# Editing an antibody against a Rhodobacterales Hint domain protein

The target is a Hedgehog/Intein (Hint) domain-containing protein from Rhodobacterales.

Target sequence (residues unprefixed below): MINPFEGRAAPLSGPARDLLPITPDDNTDLSTVAVALFVETGGTVSFVTVAGETRSVSIGDFSILPVGVMRVLSTGTTASGLHGFLI

Starting antibody Fv (heavy chain H:, light chain L:, each numbered sequentially): VH: QVQLQQSGPELVRPGVSVKISCKGSGYTFTSHFIHWVKQSHAESLEWIGVIIPGVGATNYNQKFKDKATMTVDISSSTAYLELARLTSEDSAIYYCARENLKINGFDYWGQGTLVTVSS VL: DIVMTQTPKFLLVSAGDKVTITCKASQSISDKLTWYQQKPGQSPKLLIYYASKRFTGVPDRFTGSGYGTDFTFTISTVQAEDLAVYFCQQQLQRPATFGGGTKVEIK

Co-folded model of the target and the binder:
């Protein structure tokens, strides 16, 4: 079996290598920066971007937010089923 | 230079409310969290809660949930703490503090606002 | 709530002495421990974050160590200007709780 991800640097614009669930937490960064978020149940998502800014957006069910995220905040987040795309 | 400037001392009667201000300057107000801390005496610090200025969302210590209300005004870079139905047990110094998210620490504190509740 | 037990409550020392303060958490807080200094009549100042890292401008005589539940703060050679109350704080779990403080006096 050939693994096209093996031995190559992953581009930011290509498919992610993994998708991991996120538990929102005001005090802890994600274990690795997510290049995008997936949201199963819509609502408000509050987060810290790779630029260091705190942002909040309303987003629908089964939606992708394509922004680099360092932390997903529990305060101000009503959306659920959050997952981070990882390179 | 980063500064948090709080409103002046309050002397109030029991049962009234007071609203304390905390104006941030020298940094991007929405890039940091604002916490409120009560100091009843020199060796008693209690966390009241946090407000996220960029979002307006709050998280309260359950002990203070019915006592304290935190708000922000982004346009003036000012956070507020309102204390309701004051009693003598609410007499304390109240601090605002900025959390630096990279270090999970309160890197700058306001000068404190003395609230004295007297009959 | 996570209880932070800080000892001792009071130290009377001479200039040049080593000061050691401990904080014990009721459950693991990993490295999410912060140390503050509050001089008389002033607001607290951040000294140490993530248990062991000095904040900007903090002199080398202030150090911290520990992980999990047992944390230590040390002033290697105390100076007259170090007269203050010192607090630990955990920020792993809300409410963010403080230790009961240690008053350091210089004779």
């Amino acid at each position: 079996m050939i693994n096209p991800f093996e031995g190559r640097a992953a581009p930011l614009s290509g498919p992610a290598r993994d998708l991991l669930p996120i538990t929102p937490d005001d005090n802890t960064d994600l274990s690795t920066v997510a290049v995008a978020l997936f949201v199963e149940t819509g609502g408000t998502v509050s987060f810290v971007t790779v630029a260091g800014e705190t942002r909040s957006v309303s987003i629908g069910d089964f939606s992708i937010l394509p922004v680099g995220v360092m932390r997903v905040l529990s305060t101000g987040t009503t959306a659920s089923g959050l997952h981070g795309f990882l390179i | 230079q980063v500064q948090l400037q709080q409103s002046g001392p309050e002397l109030v009667r029991p049962g009234v409310s007071v609203k304390i201000s905390c104006k941030g300057s020298g940094y991007t107000f929405t890039s940091h969290f604002i916490h409120w801390v009560k100091q009843s005496h020199a060796e008693s610090l209690e966390w009241i809660g946090v407000i996220i200025p960029g979002v307006g969302a709050t998280n309260y210590n359950q002990k203070f949930k019915d006592k304290a209300t935190m708000t922000v005004d982004i346009s003036s870079s000012t956070a507020y703490l309102e204390l309701a139905r004051l009693t003598s047990e609410d007499s304390a110094i109240y601090y605002c503090a900025r959390e630096n998210l990279k270090i999970n620490g309160f890197d700058y504190w306001g000068q404190g606002t003395l609230v004295t509740v007297s009959s | 709530d996570i209880v932070m037990t800080q000892t001792p409550k009071f130290l009377l020392v001479s200039a040049g002495d080593k000061v050691t303060i401990t904080c014990k958490a009721s459950q693991s807080i990993s490295d999410k421990l912060t140390w503050y200094q509050q001089k008389p009549g002033q607001s607290p100042k951040l000294l140490i974050y993530y248990a062991s890292k000095r904040f900007t401008g903090v002199p080398d005589r202030f150090t911290g160590s520990g992980y999990g539940t047992d944390f230590t703060f040390t002033i290697s050679t105390v100076q007259a200007e170090d007269l203050a109350v010192y607090f630990c704080q955990q920020q792993l779990q809300r409410p963010a709780t403080f230790g009961g403080g240690t008053k350091v006096e210089i004779k």

Every structure and effect described here is a model's prediction, untested by experiment.

## CDR-H2 and the CDR1 loops

Problem: What does H:Ile52Thr + H:Ala57Lys + H:Thr58Ser do in CDR-H2?

Solution: The modelled interaction gets weaker, so the starting design remains the template, the best design so far. H:Ile52 and H:Ala57 originally pack against the target's Thr75, which H:Thr58 grazes. The mutant has no reliable placement, perhaps because polar groups replace nonpolar contacts.

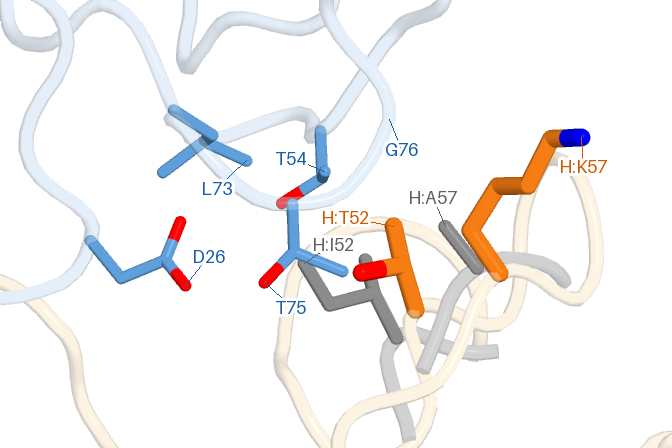
H:Ile52Thr and H:Ala57Lys near Thr54 and Thr75, with old side chains gray, new ones orange and target residues blue. Each close-up shows one of several predicted models, with close polar atoms joined by dashes; the text follows the consensus of the predictions, so the two can differ.

Problem: How does H:Phe33Trp + L:Lys32His, in the CDR1 loops, fare?

Solution: The pair is predicted to strengthen binding and joins the template. H:Trp33 keeps phenylalanine's contact with Leu73, adds packing on Asp26 and Thr54, and hydrogen-bonds to Thr54, as its indole NH allows. L:His32 bonds to the Asn27 backbone, where lysine only brushed the loop. H:Ile52 also gains Thr54 packing, and the L:Leu92 backbone bonds to Asn27.

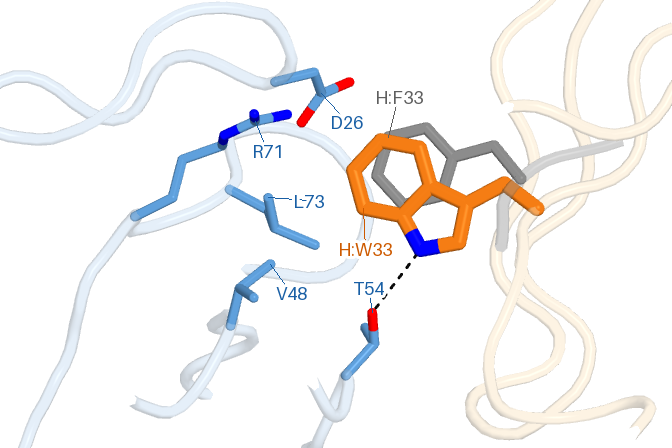
H:Phe33Trp with Asp26, Thr54 and Leu73.

Problem: What follows from L:His32Thr in CDR-L1?

Solution: Predicted binding weakens sharply, and histidine stays. The model can no longer place the antibody with confidence. Threonine is polar too, but may be too short to reach the Asn27 backbone.

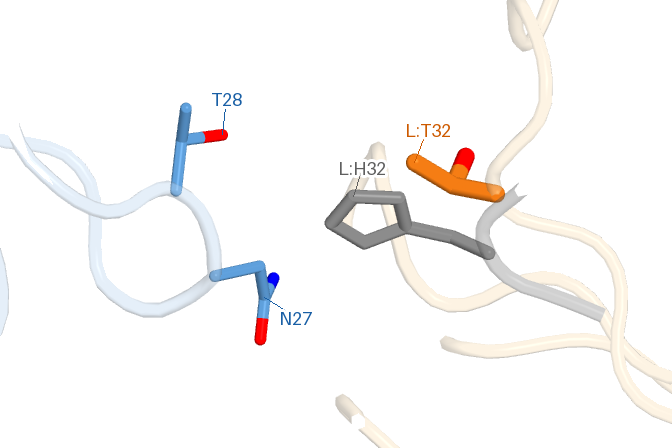
L:His32Thr beside Asn27 and Thr28.

## CDR-H2 and CDR-H1 along the Thr54 strand

Problem: What does H:Val55Ile change in CDR-H2?

Solution: The modelled interaction gets stronger, and the template takes the edit. Valine rests on Arg55 and Ser56, while isoleucine, one carbon larger, also covers Thr54. That wider coverage apparently outweighs the lost packing of H:Trp33 on Thr54 and H:Ala57 on Thr75.

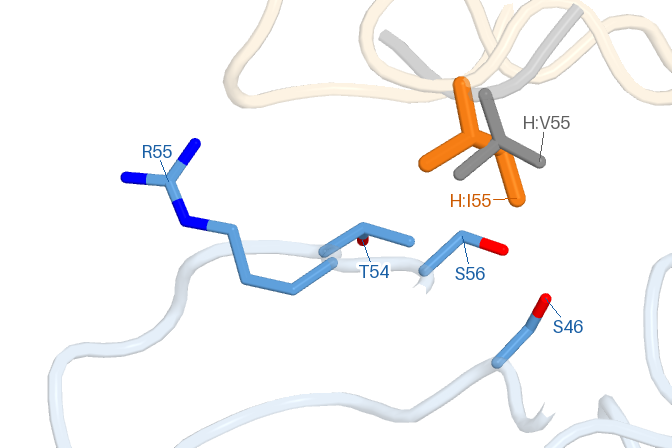
H:Val55Ile with Thr54, Arg55 and Ser56.

Problem: And H:Ile55Tyr?

Solution: It is expected to hurt badly and is dropped. Isoleucine's packing from Thr54 to Ser56 gives way to an uncertain pose, suggesting that a large ring fits poorly against this strand.

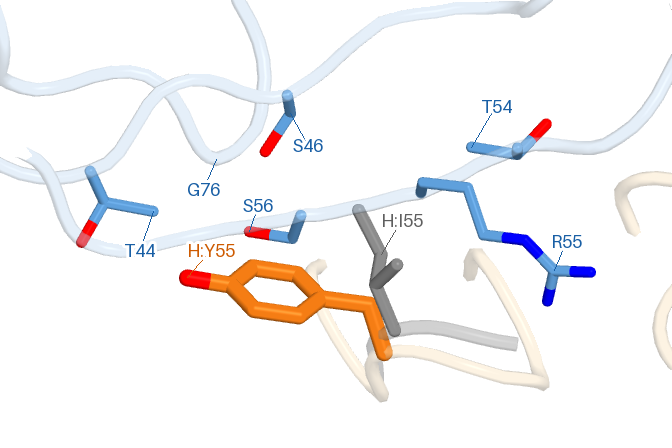
H:Ile55Tyr overlaid on the template's pose, near Thr54, Arg55 and Ser56.

Problem: What about H:Ala57Phe + H:Asn59Phe, further along CDR-H2?

Solution: This mutant is predicted to bind far more weakly, leaving the template unchanged. Both original residues skim Thr75, and alanine also grazes Gly76. No dependable pose emerges with the two rings, which may crowd this target loop.

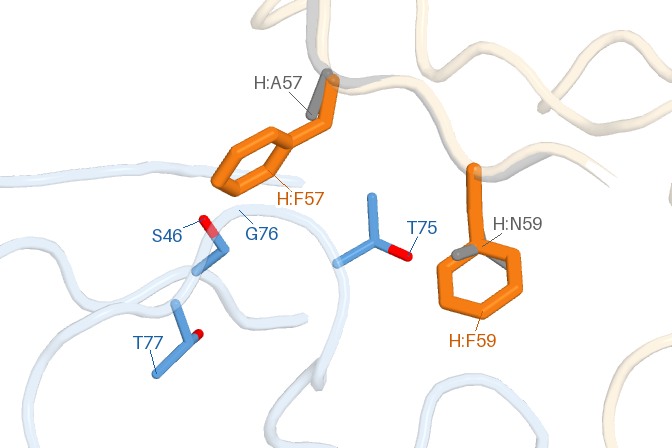
H:Ala57Phe + H:Asn59Phe overlaid on the template's pose, near Thr75 and Gly76.

Problem: How does H:Ile55His compare?

Solution: The modelled interaction gets much weaker, so isoleucine remains. As with tyrosine, the pose is unresolved. A flat, polar ring seems a poor substitute for a branched hydrocarbon on Thr54, Arg55 and Ser56.

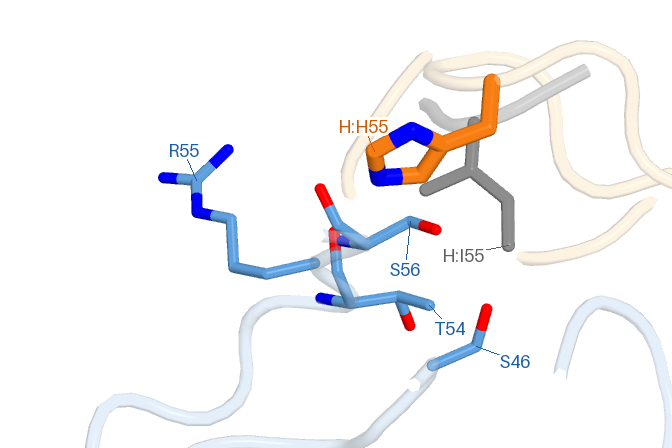
H:Ile55His overlaid on the template's pose, near Thr54, Arg55 and Ser56.

Problem: What happens with H:Ile52Tyr + H:Ile55Tyr + H:Asn59Tyr?

Solution: A large predicted loss of binding rules this mutant out. It replaces two isoleucines that pack on Thr54 and an asparagine near Thr75, and yields no convincing pose. H:Ile55Tyr alone does similar damage, so the other edits cannot be judged.

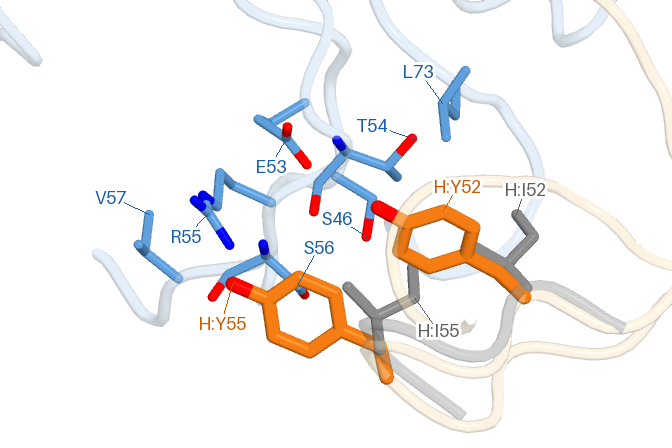
H:Ile55Tyr and H:Ile52Tyr overlaid on the template's pose, near Thr54, Ser56 and Leu73.

Problem: Where does H:Ser31Thr + H:Trp33Phe + H:Ala57Gly, across CDR-H1 and CDR-H2, lead?

Solution: It is expected to hurt considerably and is set aside. Threonine loses serine's hydrogen bond to Glu53, phenylalanine keeps Leu73 but cannot bond to Thr54, and glycine merely grazes Thr75. The bonds from L:His32 and L:Leu92 to Asn27 also vanish. These combined losses plausibly explain the drop.

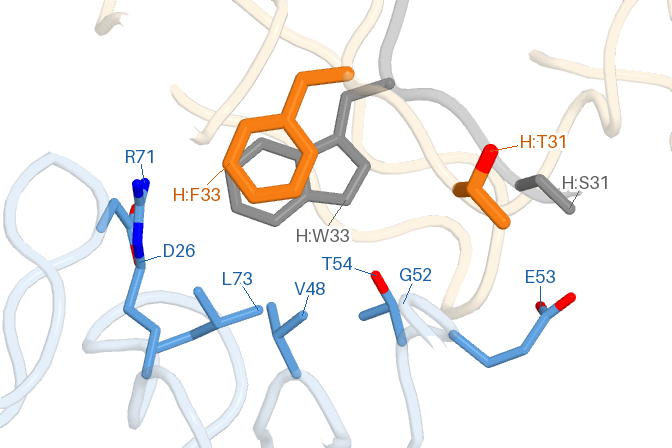
H:Trp33Phe and H:Ser31Thr with Glu53, Thr54 and Leu73.

## The CDR3 loops and their CDR-H2 neighbours

Problem: What comes of H:Gly54Ala in CDR-H2 + L:Arg94Asn in CDR-L3?

Solution: The mutant is predicted to bind more tightly and becomes the template. Alanine's methyl packs on the target's Thr54, where glycine made no lasting contact. L:Asn94 trades arginine's packing and salt bridge with Asp26 for hydrogen bonds to Asp26 and Asn27, and H:Asn59 gains a bond to Thr75. Either edit could drive the gain, but the salt bridge appears dispensable.

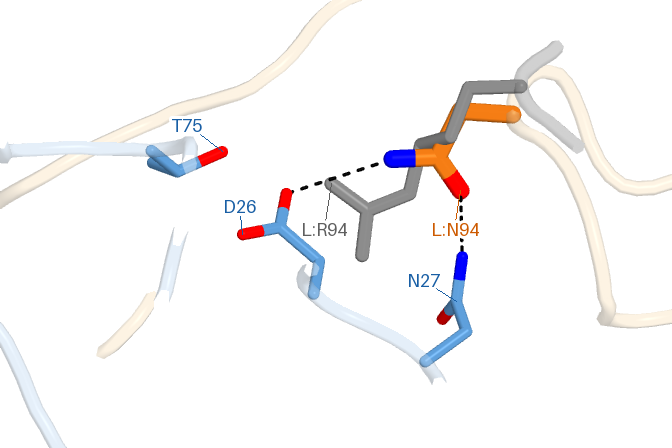
L:Arg94Asn beside Asp26 and Asn27.

Problem: How does H:Ala54Leu + L:Leu92Ile + L:Asn94Leu perform?

Solution: Modelled binding falls steeply, and none of the edits is kept. The pose becomes uncertain. L:Leu94 cannot supply asparagine's side-chain bonds to Asp26 and Asn27, and H:Leu54 may crowd Thr54. The effect at L:92, which only brushes the Asn27 loop in the template, is unclear.

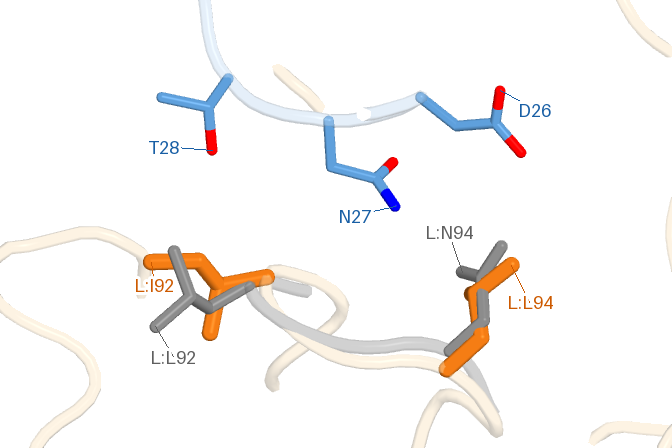
L:Leu92Ile and L:Asn94Leu with Asp26, Asn27 and Thr28.

Problem: What does H:Leu101Gly + L:Gln91Asn do in the CDR3 loops?

Solution: It is predicted to weaken binding greatly, so the template stands. H:Leu101 packs on Val48 and bonds to Arg71 through its backbone. Glycine loses both, perhaps because it lacks a side chain and loosens the loop. L:91 grazes Asn27 either way, making glycine the likelier cause.

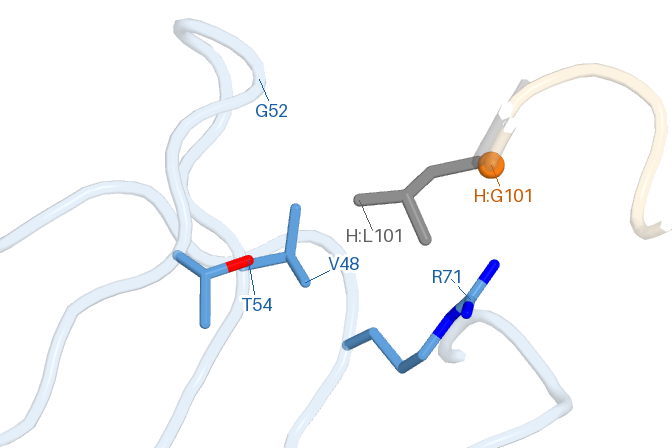
H:Leu101Gly with Val48 and Arg71.

Problem: And H:Thr58Ser + H:Lys102Arg + L:Gln91Gly, spanning CDR-H2 and both CDR3 loops?

Solution: Together they are expected to help, and all enter the template. H:Arg102 brushes Asp29 and Met70, where lysine had no stable contact. H:58 and L:91 still only skim Thr75 and Asn27, respectively, while H:Asn104 loses its bond to the Asn27 backbone. These contacts do not explain the gain.

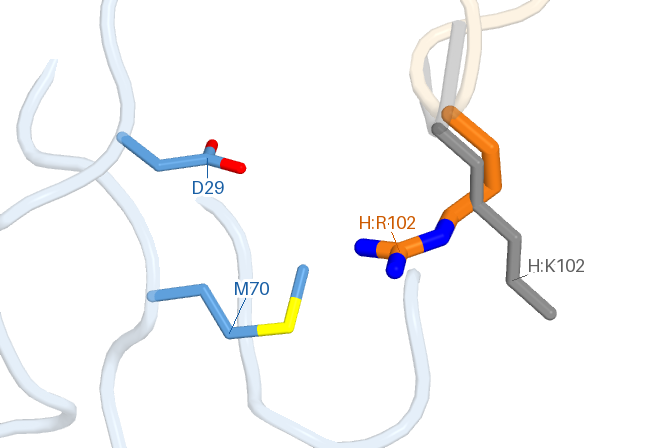
H:Lys102Arg near Asp29 and Met70.

## Around the rim and along the strand

Problem: What is the effect of H:Asn59Lys in CDR-H2?

Solution: Predicted binding holds about level, and asparagine stays. Both residues make only glancing contact with Asp26 and Thr75, and the added positive charge forms no salt bridge.

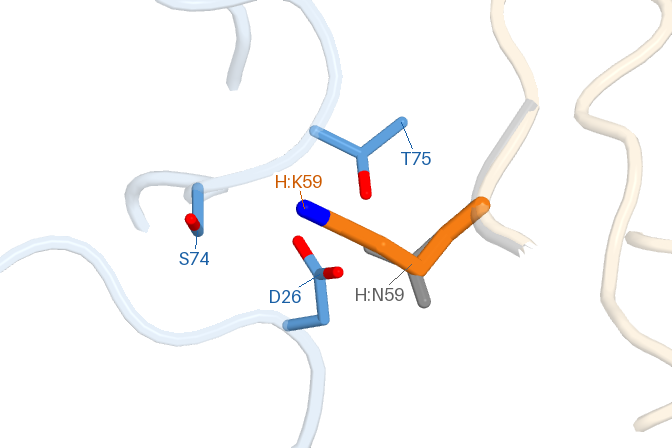
H:Asn59Lys near Asp26 and Thr75.

Problem: What about H:Ile55Arg + H:Arg102Phe?

Solution: The modelled interaction gets far weaker, and both edits are discarded. No trustworthy pose remains. Isoleucine's strand packing is exchanged for a positive charge near the target's Arg55, a plausible mismatch, though removing arginine from near Asp29 may contribute.

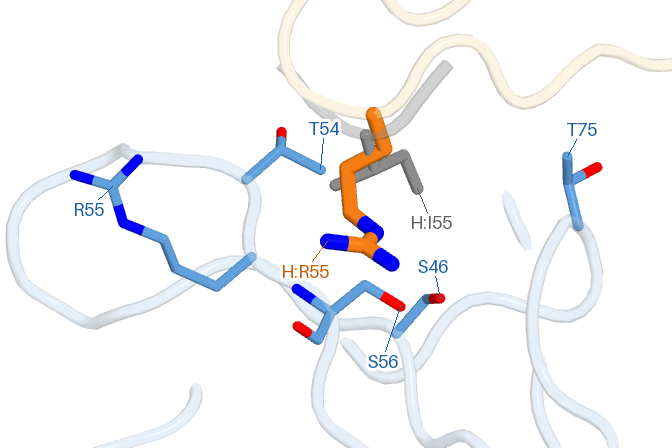
H:Ile55Arg overlaid on the template's pose, near Thr54, Arg55 and Ser56.

Problem: How does H:Thr30Asn in CDR-H1 + L:Gly91Asn in CDR-L3 fare?

Solution: Neither a clear gain nor a loss is predicted, so the template carries on. Before and after, H:30 just grazes Glu53 and L:91 grazes Asn27. Tolerance of L:Asn91 here further implicates H:Leu101Gly in the earlier loss.

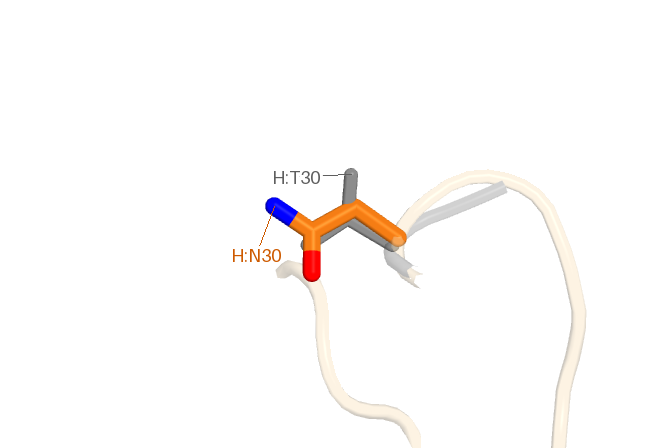
H:Thr30Asn, with no target residue close enough to draw.

Problem: What results from H:Ser31Tyr + L:Asn94His?

Solution: The mutant is predicted to bind much more weakly and is not adopted. Both rings preserve the hydrogen bonds and add packing, tyrosine on Glu53 and histidine on Asp26, while H:Ala57 gains packing on Thr75. However, H:Ala54 loses its packing on Thr54, as does H:Leu101 on Val48. The added bulk may shift the antibody off those contacts.

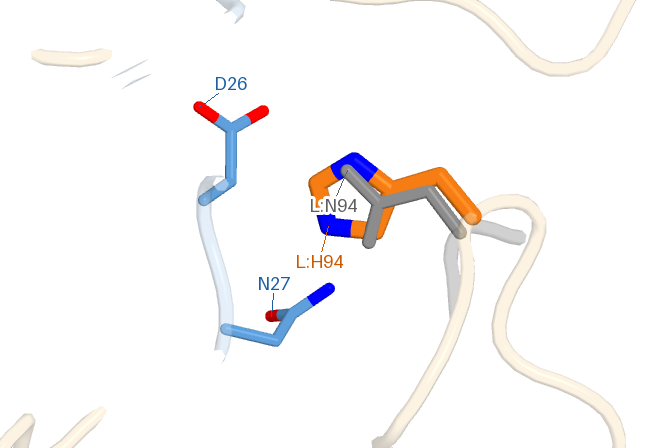
L:Asn94His beside Asp26 and Asn27.

## The whole interface

The best design carries H:Phe33Trp + H:Gly54Ala + H:Val55Ile + H:Thr58Ser + H:Lys102Arg + L:Lys32His + L:Gln91Gly + L:Arg94Asn. It has a confidently modelled interface and is predicted to bind far more tightly than the start.

Its sequence: VH: QVQLQQSGPELVRPGVSVKISCKGSGYTFTSHWIHWVKQSHAESLEWIGVIIPAIGASNYNQKFKDKATMTVDISSSTAYLELARLTSEDSAIYYCARENLRINGFDYWGQGTLVTVSS VL: DIVMTQTPKFLLVSAGDKVTITCKASQSISDHLTWYQQKPGQSPKLLIYYASKRFTGVPDRFTGSGYGTDFTFTISTVQAEDLAVYFCQQGLQNPATFGGGTKVEIK

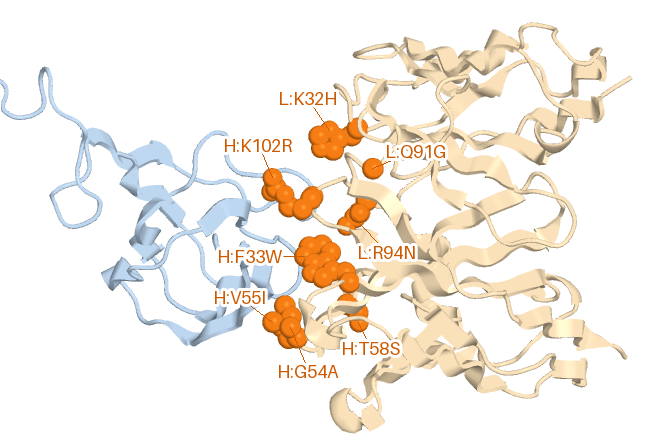
The final complex, with the target pale blue, the antibody pale orange and side chains that differ from the start as orange spheres.

Along the Thr54 strand, the predictions favor aliphatic side chains: H:Ile52 and H:Ala54 on Thr54, and H:Ile55 spanning Thr54 to Ser56. Nearby, H:Trp33 bonds to Thr54 and packs on Leu73, small H:Ser31 bonds to Glu53, and H:Leu101 rests on Val48 with its backbone bonded to Arg71.

At the Asp26 and Asn27 loop, they favor hydrogen bonding, supplied by L:His32, L:Asn94 and the L:Leu92 backbone. H:30, H:59 and L:91 tolerate some polar substitutions.

The clearest things to avoid, each tested alone, are tyrosine or histidine at H:55 and threonine at L:32. Combined edits also caution against glycine at H:101, more rings in CDR-H2, and added bulk at H:31 and L:94.